A binder for this bacterial lipoprotein faces a mixed chemical problem. The site combines greasy strands, aromatic helix residues, an acidic side chain and polar loops, so covering the nonpolar surface must be reconciled with giving buried polar groups a partner.

Target sequence: MVQGVTLRAIQLAMDDFLPWNTHPPRDADDSQKCLYQRESYDVFTSPGPEGVMFVSVIPNPERCDLGGPPILDVSATYAIDVRGWRILAVRQ

Starting nanobody, the first baseline: QVQLQESGGGLVQPGGSLRLSCAASGTVLRITRMGWYRQAPGKERELVASINIVGFINYAESVEGRFTISRDNVKNTLYLQMNSLKPEDTAMYYCRDIIEDSWGQGTQVTVSS

Backbone model:
Amino acid sequence: MVQGVTLRAIQLAMDDFLPWNTHPPRDADDSQKCLYQRESYDVFTSPGPEGVMFVSVIPNPERCDLGGPPILDVSATYAIDVRGWRILAVRQ
Amino acid sequence: QVQLQESGGGLVQPGGSLRLSCAASGTVLRITRMGWYRQAPGKERELVASINIVGFINYAESVEGRFTISRDNVKNTLYLQMNSLKPEDTAMYYCRDIIEDSWGQGTQVTVSS
């Protein structure tokens, strides 16, 4: 079950990480094209300080070619303000 | 608080090139989503290009293939390389930190014969 507050926090993070109209480069190989799909990522949430939720976006190695780029290069963790609904910070 | 300063605009002939720069300073989250917007007189401000923390790029359809956004995280500087410029690219170009919703003052690009 995903609660509505959590869903909204995930949406904020994903709308920054990979907006719906994002296209891979014209010379992208298959691994790169795969990484430009939202379904290629697993999303993890955890509680932060009061009023903050952490949202981590991490590529699923089984979804894209196993020989793909290092996870650290294409993952991010967002700190979401769940009171004012804004991104406070983002890190790799 | 992020402060943004654009530079590199000017007058250029059709088919020409310009490179815009956006220097970021202050409390800079250099791993945030940054973007270039433009506004022609009498028109709404529109997104030109954006780049996120992992380097994923989104271009407006009208500039794809001609413009290239890039970022130097060491210098906290965002770039927009504009090639094959057309008169319809004439506009004030703004740099934006999308997360902080901070805007620069803009730099004018004019493409005319």
């Amino acid at each position: 079950m995903v609660q509505g507050v959590t869903l909204r926090a995930i949406q904020l993070a994903m709308d920054d990480f990979l907006p719906w109209n994002t296209h891979p480069p014209r010379d992208a190989d298959d691994s790169q094209k795969c990484l430009y799909q939202r379904e290629s990522y697993d999303v993890f949430t955890s509680p932060g300080p009061e009023g903050v939720m952490f949202v981590s976006v991490i590529p699923n190695p089984e979804r894209c070619d196993l020989g793909g780029p290092p996870i650290l290069d294409v993952s991010a963790t967002y700190a979401i303000d769940v009171r004012g609904w804004r991104i406070l910070a983002v890190r790799q | 608080q992020v402060q943004l300063q654009e530079s590199g605009g000017g007058l250029v002939q059709p088919g020409g090139s310009l490179r815009l720069s956006c220097a970021a300073s202050g409390t800079v989250l250099r791993i945030t989503r940054m973007g270039w917007y433009r506004q022609a007189p009498g028109k709404e401000r529109e997104l030109v290009a954006s780049i996120n923390i992992v380097g994923f790029i989104n271009y407006a359809e009208s500039v794809e293939g001609r413009f290239t956004i890039s970022r130097d995280n060491v210098k906290n500087t965002l770039y927009l390389q504009m090639n094959s410029l057309k008169p319809e690219d004439t506009a004030m170009y703004y740099c934006r930190d999308i997360i902080e919703d901070s805007w620069g003052q803009g730099t004018q690009v004019t493409v005319s014969s």

All structures and binding effects here are computed, and none is measured. Numbering runs sequentially along each chain, without an antibody numbering scheme.

## Mutant 1: position 30

Predicted affinity for the arginine 30 to threonine mutant stays about the same. Neither side chain at this CDR1 position holds a steady target contact, which probably explains why the charge is dispensable. The baseline stands.

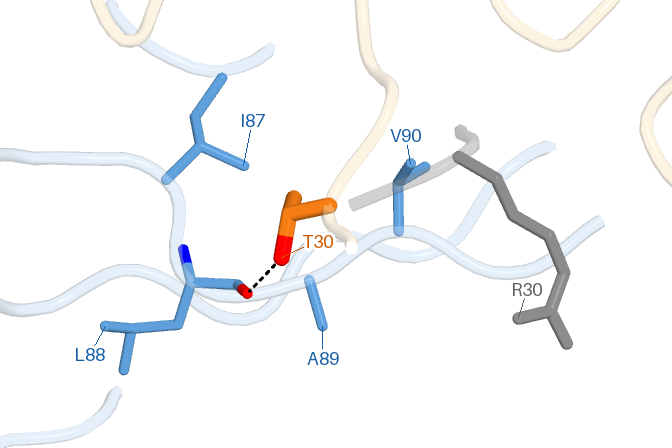
Arginine 30 to threonine near target Ile87 to Val90, with the old binder laid onto the new pose, the old side chain gray, the new orange and the target blue. In every panel, a dashed line is a polar contact in that particular model; only those that persist from model to model count as bonds in the text.

## Mutant 2: positions 55 and 56

With glycine 55 to alanine and phenylalanine 56 to tyrosine in CDR2, the predicted binding outlook is negative. Gly55 grazes target Tyr36, while Phe56 lies against target Phe17, Leu18, Tyr36 and Tyr41. The mutant has no reliable pose, so neither the added methyl nor the hydroxyl can be singled out.

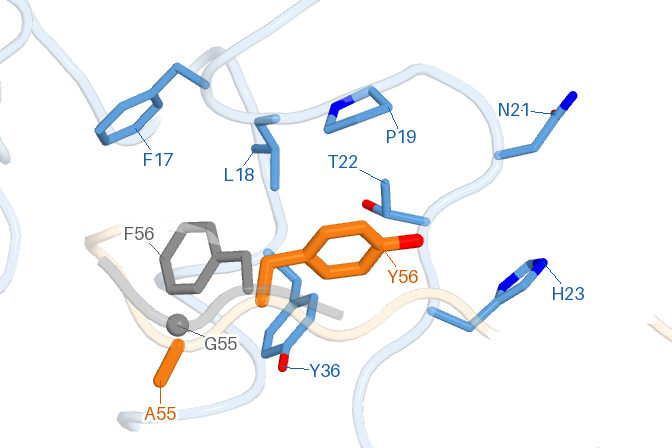
Glycine 55 to alanine and phenylalanine 56 to tyrosine near target Phe17, Leu18 and Tyr36.

## Mutant 3: positions 56 and 58

Combining phenylalanine 56 to leucine with asparagine 58 to aspartate lifts predicted affinity far above the baseline. Leu56 keeps only target Phe17 and Tyr36, and Asp58 keeps Thr22 but loses the hydrogen bond to Asn21. Elsewhere, new hydrogen bonds join binder Ile57's backbone to target Tyr36, binder Glu64 to target Arg26's backbone, and binder Arg33's backbone to target Asp16, although Arg33's salt bridge goes. The pair may let the binder seat better, and both substitutions carry forward.

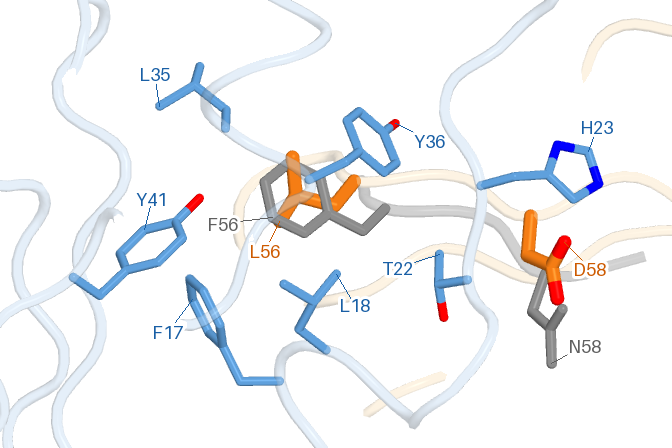
Phenylalanine 56 to leucine and asparagine 58 to aspartate near target Phe17, Thr22 and Tyr36.

## Mutant 4: positions 33 and 58

Arginine 33 to lysine with aspartate 58 to serine is predicted to leave binding about as it is. In CDR1, Arg33 hydrogen-bonds to the backbone of target Asp16 and Phe17. Lys33 keeps the Asp16 backbone bond and adds a salt bridge there, perhaps offsetting Ser58's looser contact with target Thr22. Neither is kept.

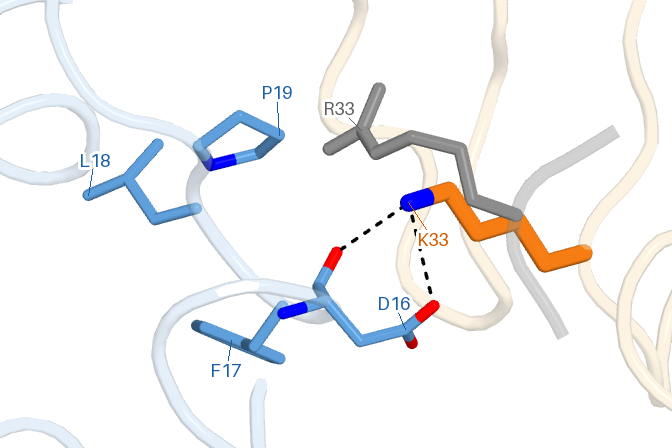
Arginine 33 to lysine beside target Asp16 to Pro19.

## Mutant 5: positions 30, 53, 57 and 58

Predicted affinity drops sharply for arginine 30 to isoleucine, isoleucine 53 to leucine, isoleucine 57 to leucine and aspartate 58 to glycine. The three CDR2 residues contact target Val90, Arg91, Tyr36 and Thr22 in the baseline. No trustworthy pose remains, leaving the cause unresolved.

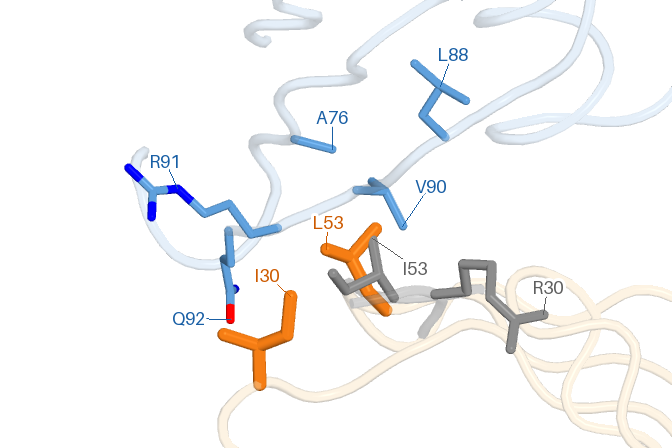
Isoleucine 53 to leucine and arginine 30 to isoleucine near target Leu88, Val90 and Arg91.

## Mutant 6: positions 29, 33, 53 and 59

For leucine 29 to isoleucine, arginine 33 to threonine, isoleucine 53 to leucine and tyrosine 59 to leucine, the computed outlook is strongly negative. Leu53 adds target Ala76 and Gln92, while positions 29 and 59 lose only glancing contacts. Thr33 bonds to target Asp16 but gives up arginine's backbone bonds and packing on Pro19, plausibly the greater cost.

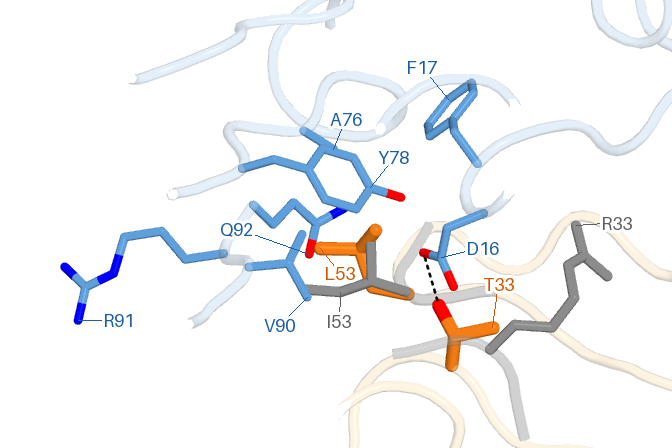
Isoleucine 53 to leucine and arginine 33 to threonine near target Asp16, Phe17 and Val90.

## Mutant 7: positions 29, 30, 33 and 56

With leucine 29 to phenylalanine, arginine 30 to proline, arginine 33 to glycine and leucine 56 to tyrosine, predicted affinity sinks below the baseline. Tyr56 retains target Phe17 and Tyr36 and hydrogen-bonds to Tyr41. However, none of the new CDR1 residues holds a steady contact, and the bonds from binder Ile57 and Glu64 disappear, which may outweigh that gain.

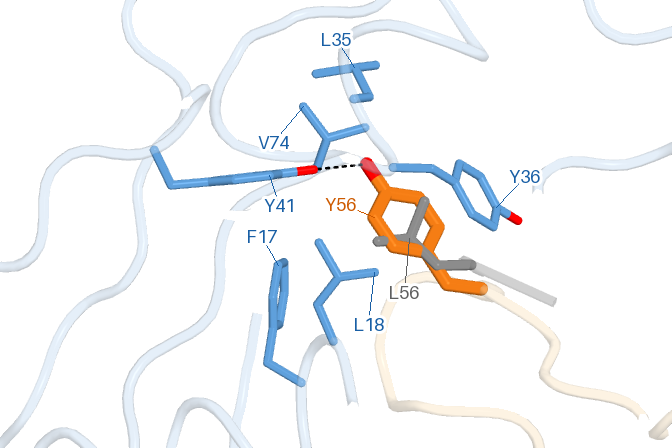
Leucine 56 to tyrosine among target Phe17, Tyr36 and Tyr41.

## Mutant 8: position 29

Leucine 29 to isoleucine is predicted to leave binding essentially unchanged. Leu29 only brushes target Ala89, so losing that contact apparently costs little. The baseline stays.

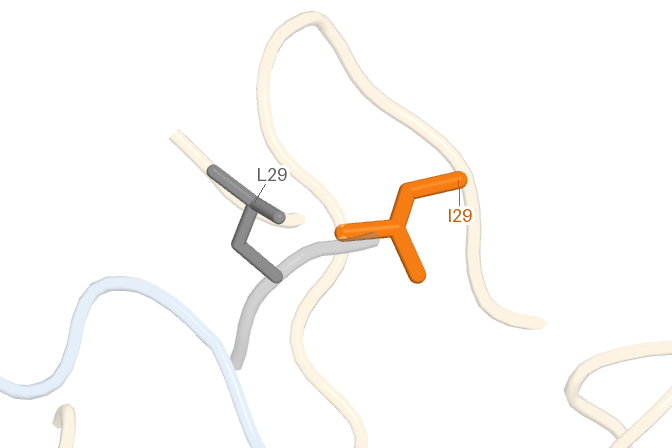
Leucine 29 to isoleucine, with the old binder laid onto the new pose and no target residue close enough to draw.

## Mutant 9: positions 29 and 53

Predicted affinity holds about steady for leucine 29 to valine with isoleucine 53 to lysine. Val29 skims the target strand around Ala89. Lys53 loses target Arg91 but still rests on Val90, perhaps because its hydrocarbon stem can stand in for isoleucine. Neither is adopted.

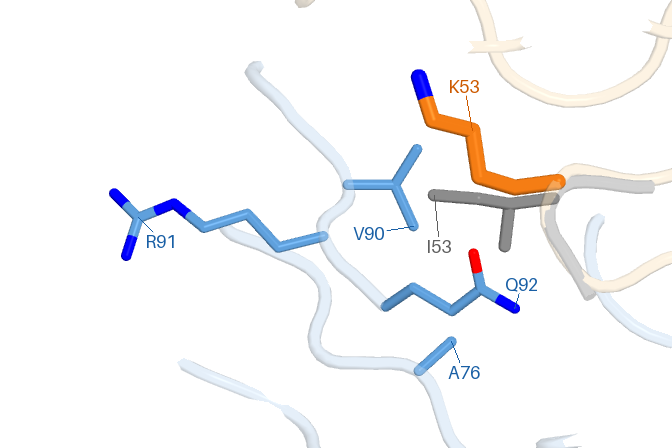
Isoleucine 53 to lysine near target Val90, Arg91 and Gln92.

## Mutant 10: position 57

For isoleucine 57 to alanine, the computed binding outlook is strongly positive. The hydrogen bond to target Tyr36 comes from the backbone, so it survives the trimming. Binder Thr32 gains a bond to target Asp16, while Leu56 leaves target Phe17 and Ile53 leaves target Arg91. The smaller side chain may let CDR2 settle differently, though the contacts do not fully explain the gain. This becomes the baseline.

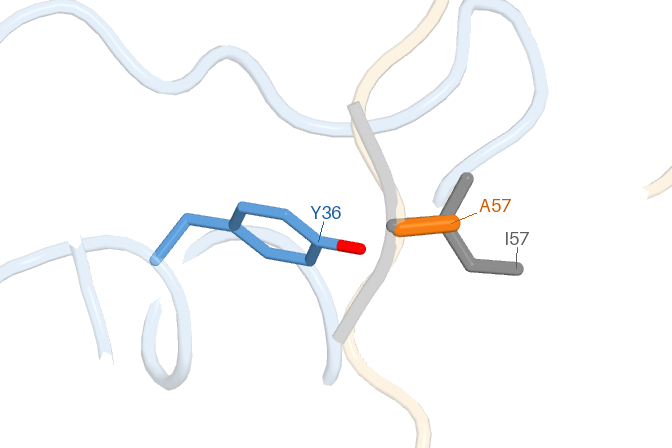
Isoleucine 57 to alanine beside target Tyr36.

## Mutant 11: positions 32, 33, 56 and 99

Threonine 32 to serine, arginine 33 to lysine, leucine 56 to asparagine and isoleucine 99 to valine put predicted affinity far below the baseline. Binder Thr32, Arg33 and CDR3's Ile99 all contact target Asp16, while Leu56 covers target Leu35 and Tyr36. A polar amide may suit that greasy patch poorly, but without a dependable pose this is conjecture.

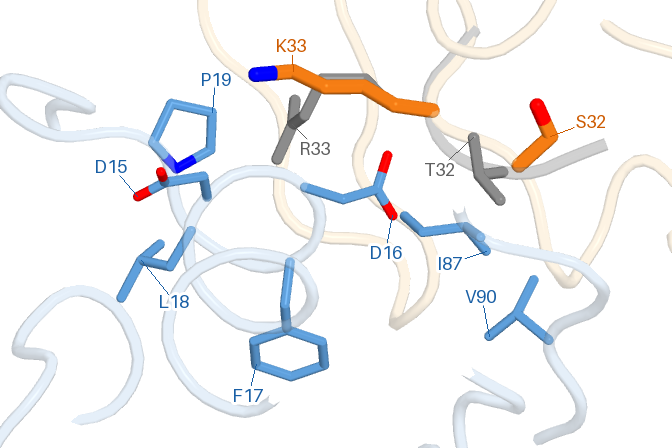
Arginine 33 to lysine and threonine 32 to serine near target Asp16 and Phe17, with the mutant laid onto the earlier pose.

## Mutant 12: positions 32 and 54

Threonine 32 to isoleucine with valine 54 to leucine is predicted to weaken binding greatly. Isoleucine lacks the hydroxyl Thr32 offers target Asp16, and leucine may crowd Val54's place against target Phe17, Val74, Ser75 and Gln92. No convincing pose emerges, and either could be responsible.

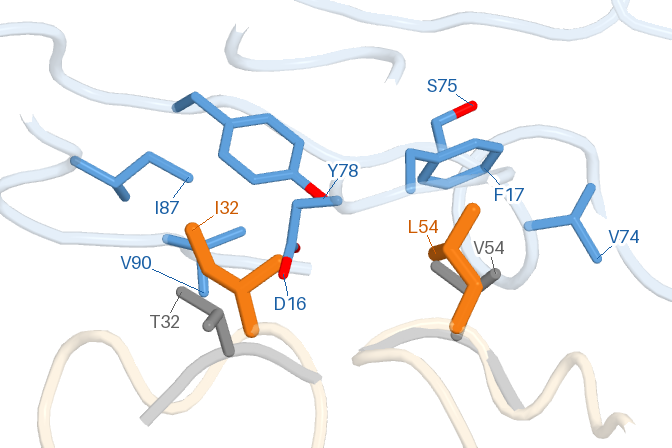
Valine 54 to leucine and threonine 32 to isoleucine near target Asp16, Phe17 and Val74, with the mutant laid onto the earlier pose.

## Mutant 13: positions 30, 32, 53 and 100

Predicted affinity goes up for arginine 30 to threonine, threonine 32 to serine, isoleucine 53 to valine and glutamate 100 to arginine. Ser32 keeps the bond to target Asp16, Val53 stays on target Val90, and Arg100 in CDR3 only grazes target Leu88. Thr30 removes a positive charge that lies near target Arg86 in the baseline, unlike in the starting design. Relieved repulsion may help, but no substitution is isolated here, and all four carry forward.

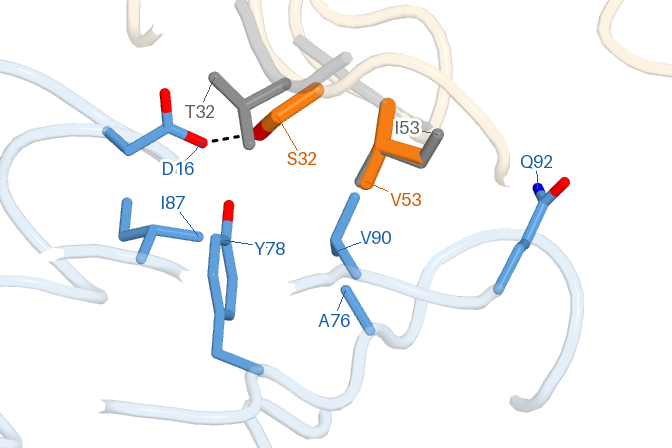
Threonine 32 to serine and isoleucine 53 to valine near target Asp16 and Val90.

## Mutant 14: position 33

For arginine 33 to isoleucine, the modelled binding outlook is strongly negative, with no credible pose. Isoleucine's side chain cannot donate arginine's hydrogen bonds to the backbone of target Asp16 and Phe17, probably leaving those polar groups unpartnered.

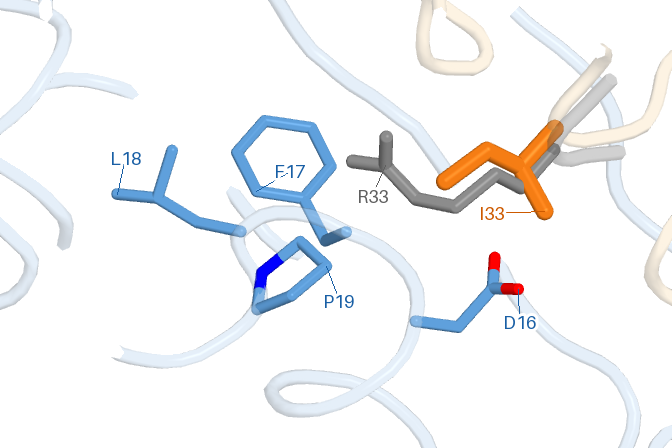
Arginine 33 to isoleucine beside target Asp16 to Pro19.

## Mutant 15: position 33

The arginine 33 to serine mutant's predicted affinity falls below the baseline. Ser33 bonds to target Asp16, but the backbone bonds and Pro19 packing are gone. Polarity without reach seems insufficient.

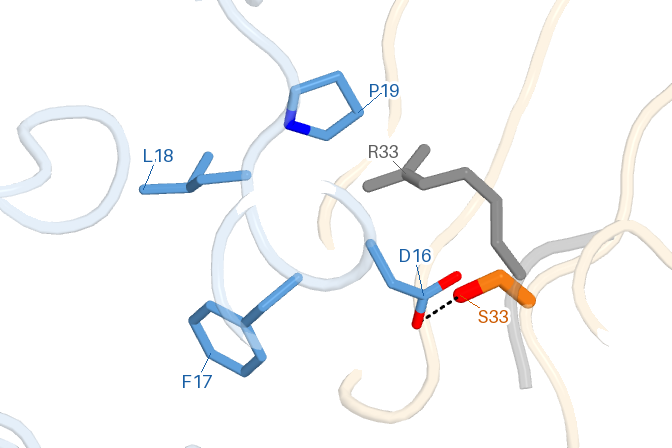
Arginine 33 to serine beside target Asp16 to Pro19.

## Mutant 16: positions 31 and 100

Isoleucine 31 to arginine with arginine 100 to tryptophan is predicted to weaken binding. Position 31 goes from brushing target Val90 to pairing backbones with it, while Trp100 hardly engages the target. Hydrogen bonds from binder Ser32 to target Asp16 and binder Asn73 to target Gln92 are lost, apparently a poor trade.

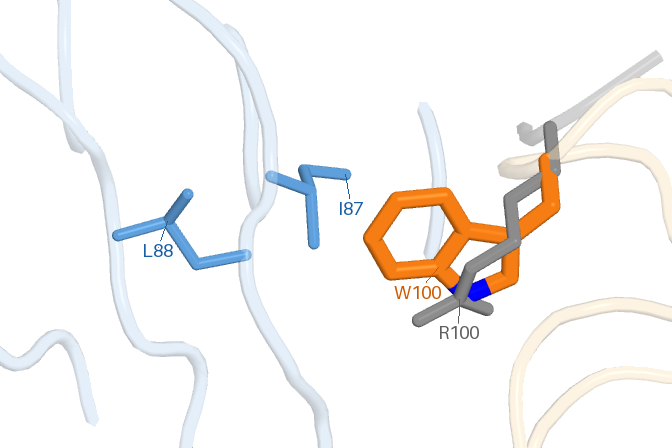
Arginine 100 to tryptophan near target Ile87 and Leu88.

## Mutant 17: positions 33 and 58

Predicted affinity falls steeply for arginine 33 to phenylalanine with aspartate 58 to leucine. Phe33 retains only packing on target Pro19, and Leu58 moves from target Thr22 to His23. Binder Ser32's bond and Glu64's salt bridge to target Arg26 also vanish, suggesting that greasy bulk cannot replace this polar network.

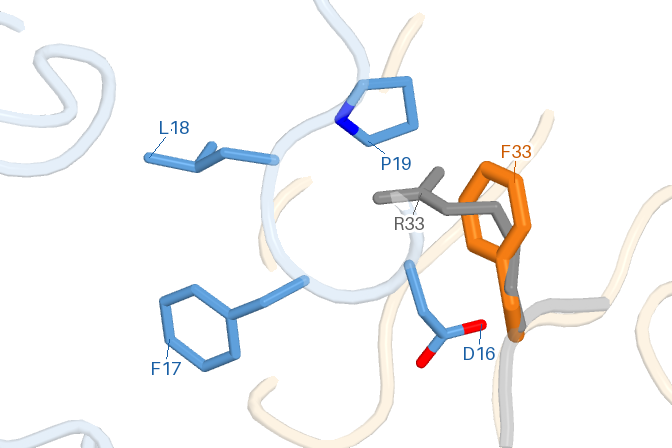
Arginine 33 to phenylalanine beside target Asp16 to Pro19.

## Mutant 18: position 58

For aspartate 58 to phenylalanine, the predicted binding outlook is negative. The ring extends beyond target Thr22 to Leu18, Pro19 and Tyr36, yet binder Ser32 loses its bond to target Asp16 and Arg33 its bond to target Phe17. The extra packing seems to displace more useful interactions.

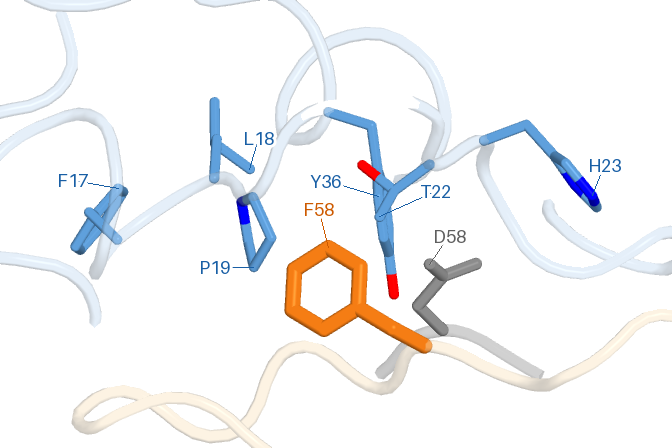
Aspartate 58 to phenylalanine among target Leu18, Pro19, Thr22 and Tyr36.

## Mutant 19: positions 29, 32, 53 and 59

With leucine 29 to proline, serine 32 to glycine, valine 53 to isoleucine and tyrosine 59 to phenylalanine, predicted affinity stays roughly level with the baseline. Gly32 forfeits the bond to target Asp16, but Pro29 settles on target Ala89 and Ile53 adds target Arg91 and Gln92. Position 59 has no steady contact either way. Gains and losses may cancel, and the baseline stands.

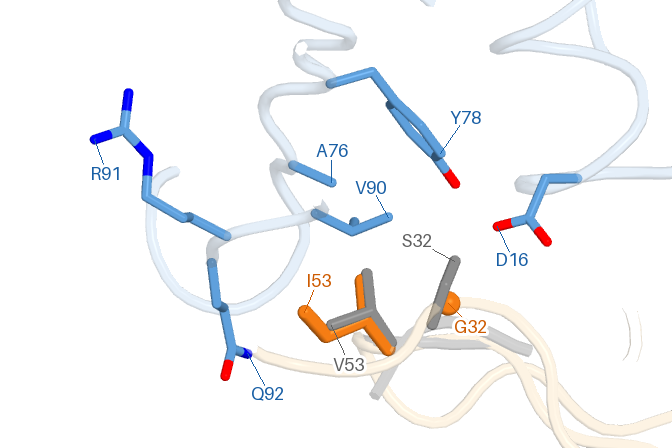
Valine 53 to isoleucine and serine 32 to glycine near target Asp16, Val90 and Gln92.

## What the predictions favor

The best design is mutant 13, which includes the substitutions of mutants 3 and 10. It has a confidently modelled interface and far better predicted binding than the start.

Final sequence: QVQLQESGGGLVQPGGSLRLSCAASGTVLTISRMGWYRQAPGKERELVASINVVGLADYAESVEGRFTISRDNVKNTLYLQMNSLKPEDTAMYYCRDIIRDSWGQGTQVTVSS

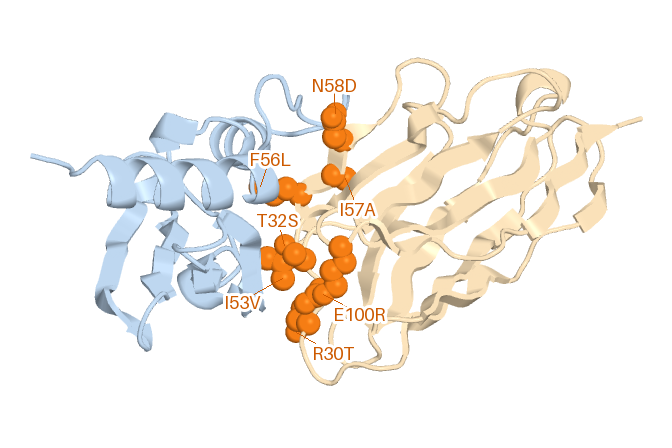
The final complex, with the target pale blue, the binder pale orange and side chains that differ from the start as orange spheres.

The predictions favor a long, positive hydrogen-bond donor at binder position 33, facing the backbone of target Asp16 and Phe17. Arginine serves, and lysine holds level in one combination. A small hydroxyl at 32 suits target Asp16, although glycine is tolerated alongside other changes.

Modest aliphatic side chains cover the nonpolar surface: binder Val53 on target Val90, Val54 on Phe17 and Val74, Leu56 on Leu35 and Tyr36, and Ile99 on Ile87. Alanine is preferred to isoleucine at 57, where the backbone bonds to target Tyr36, and a small polar residue suits 58. Binder Asn52 and the framework's Glu64 and Asn73 add polar links to target Phe17, Arg26 and Gln92, respectively.

The predictions argue against short or greasy residues at 33, an aromatic ring at 58, and possibly positive charge near target Arg86. Extra packing is not favored when it disrupts the hydrogen bonds around target Asp16 and Phe17.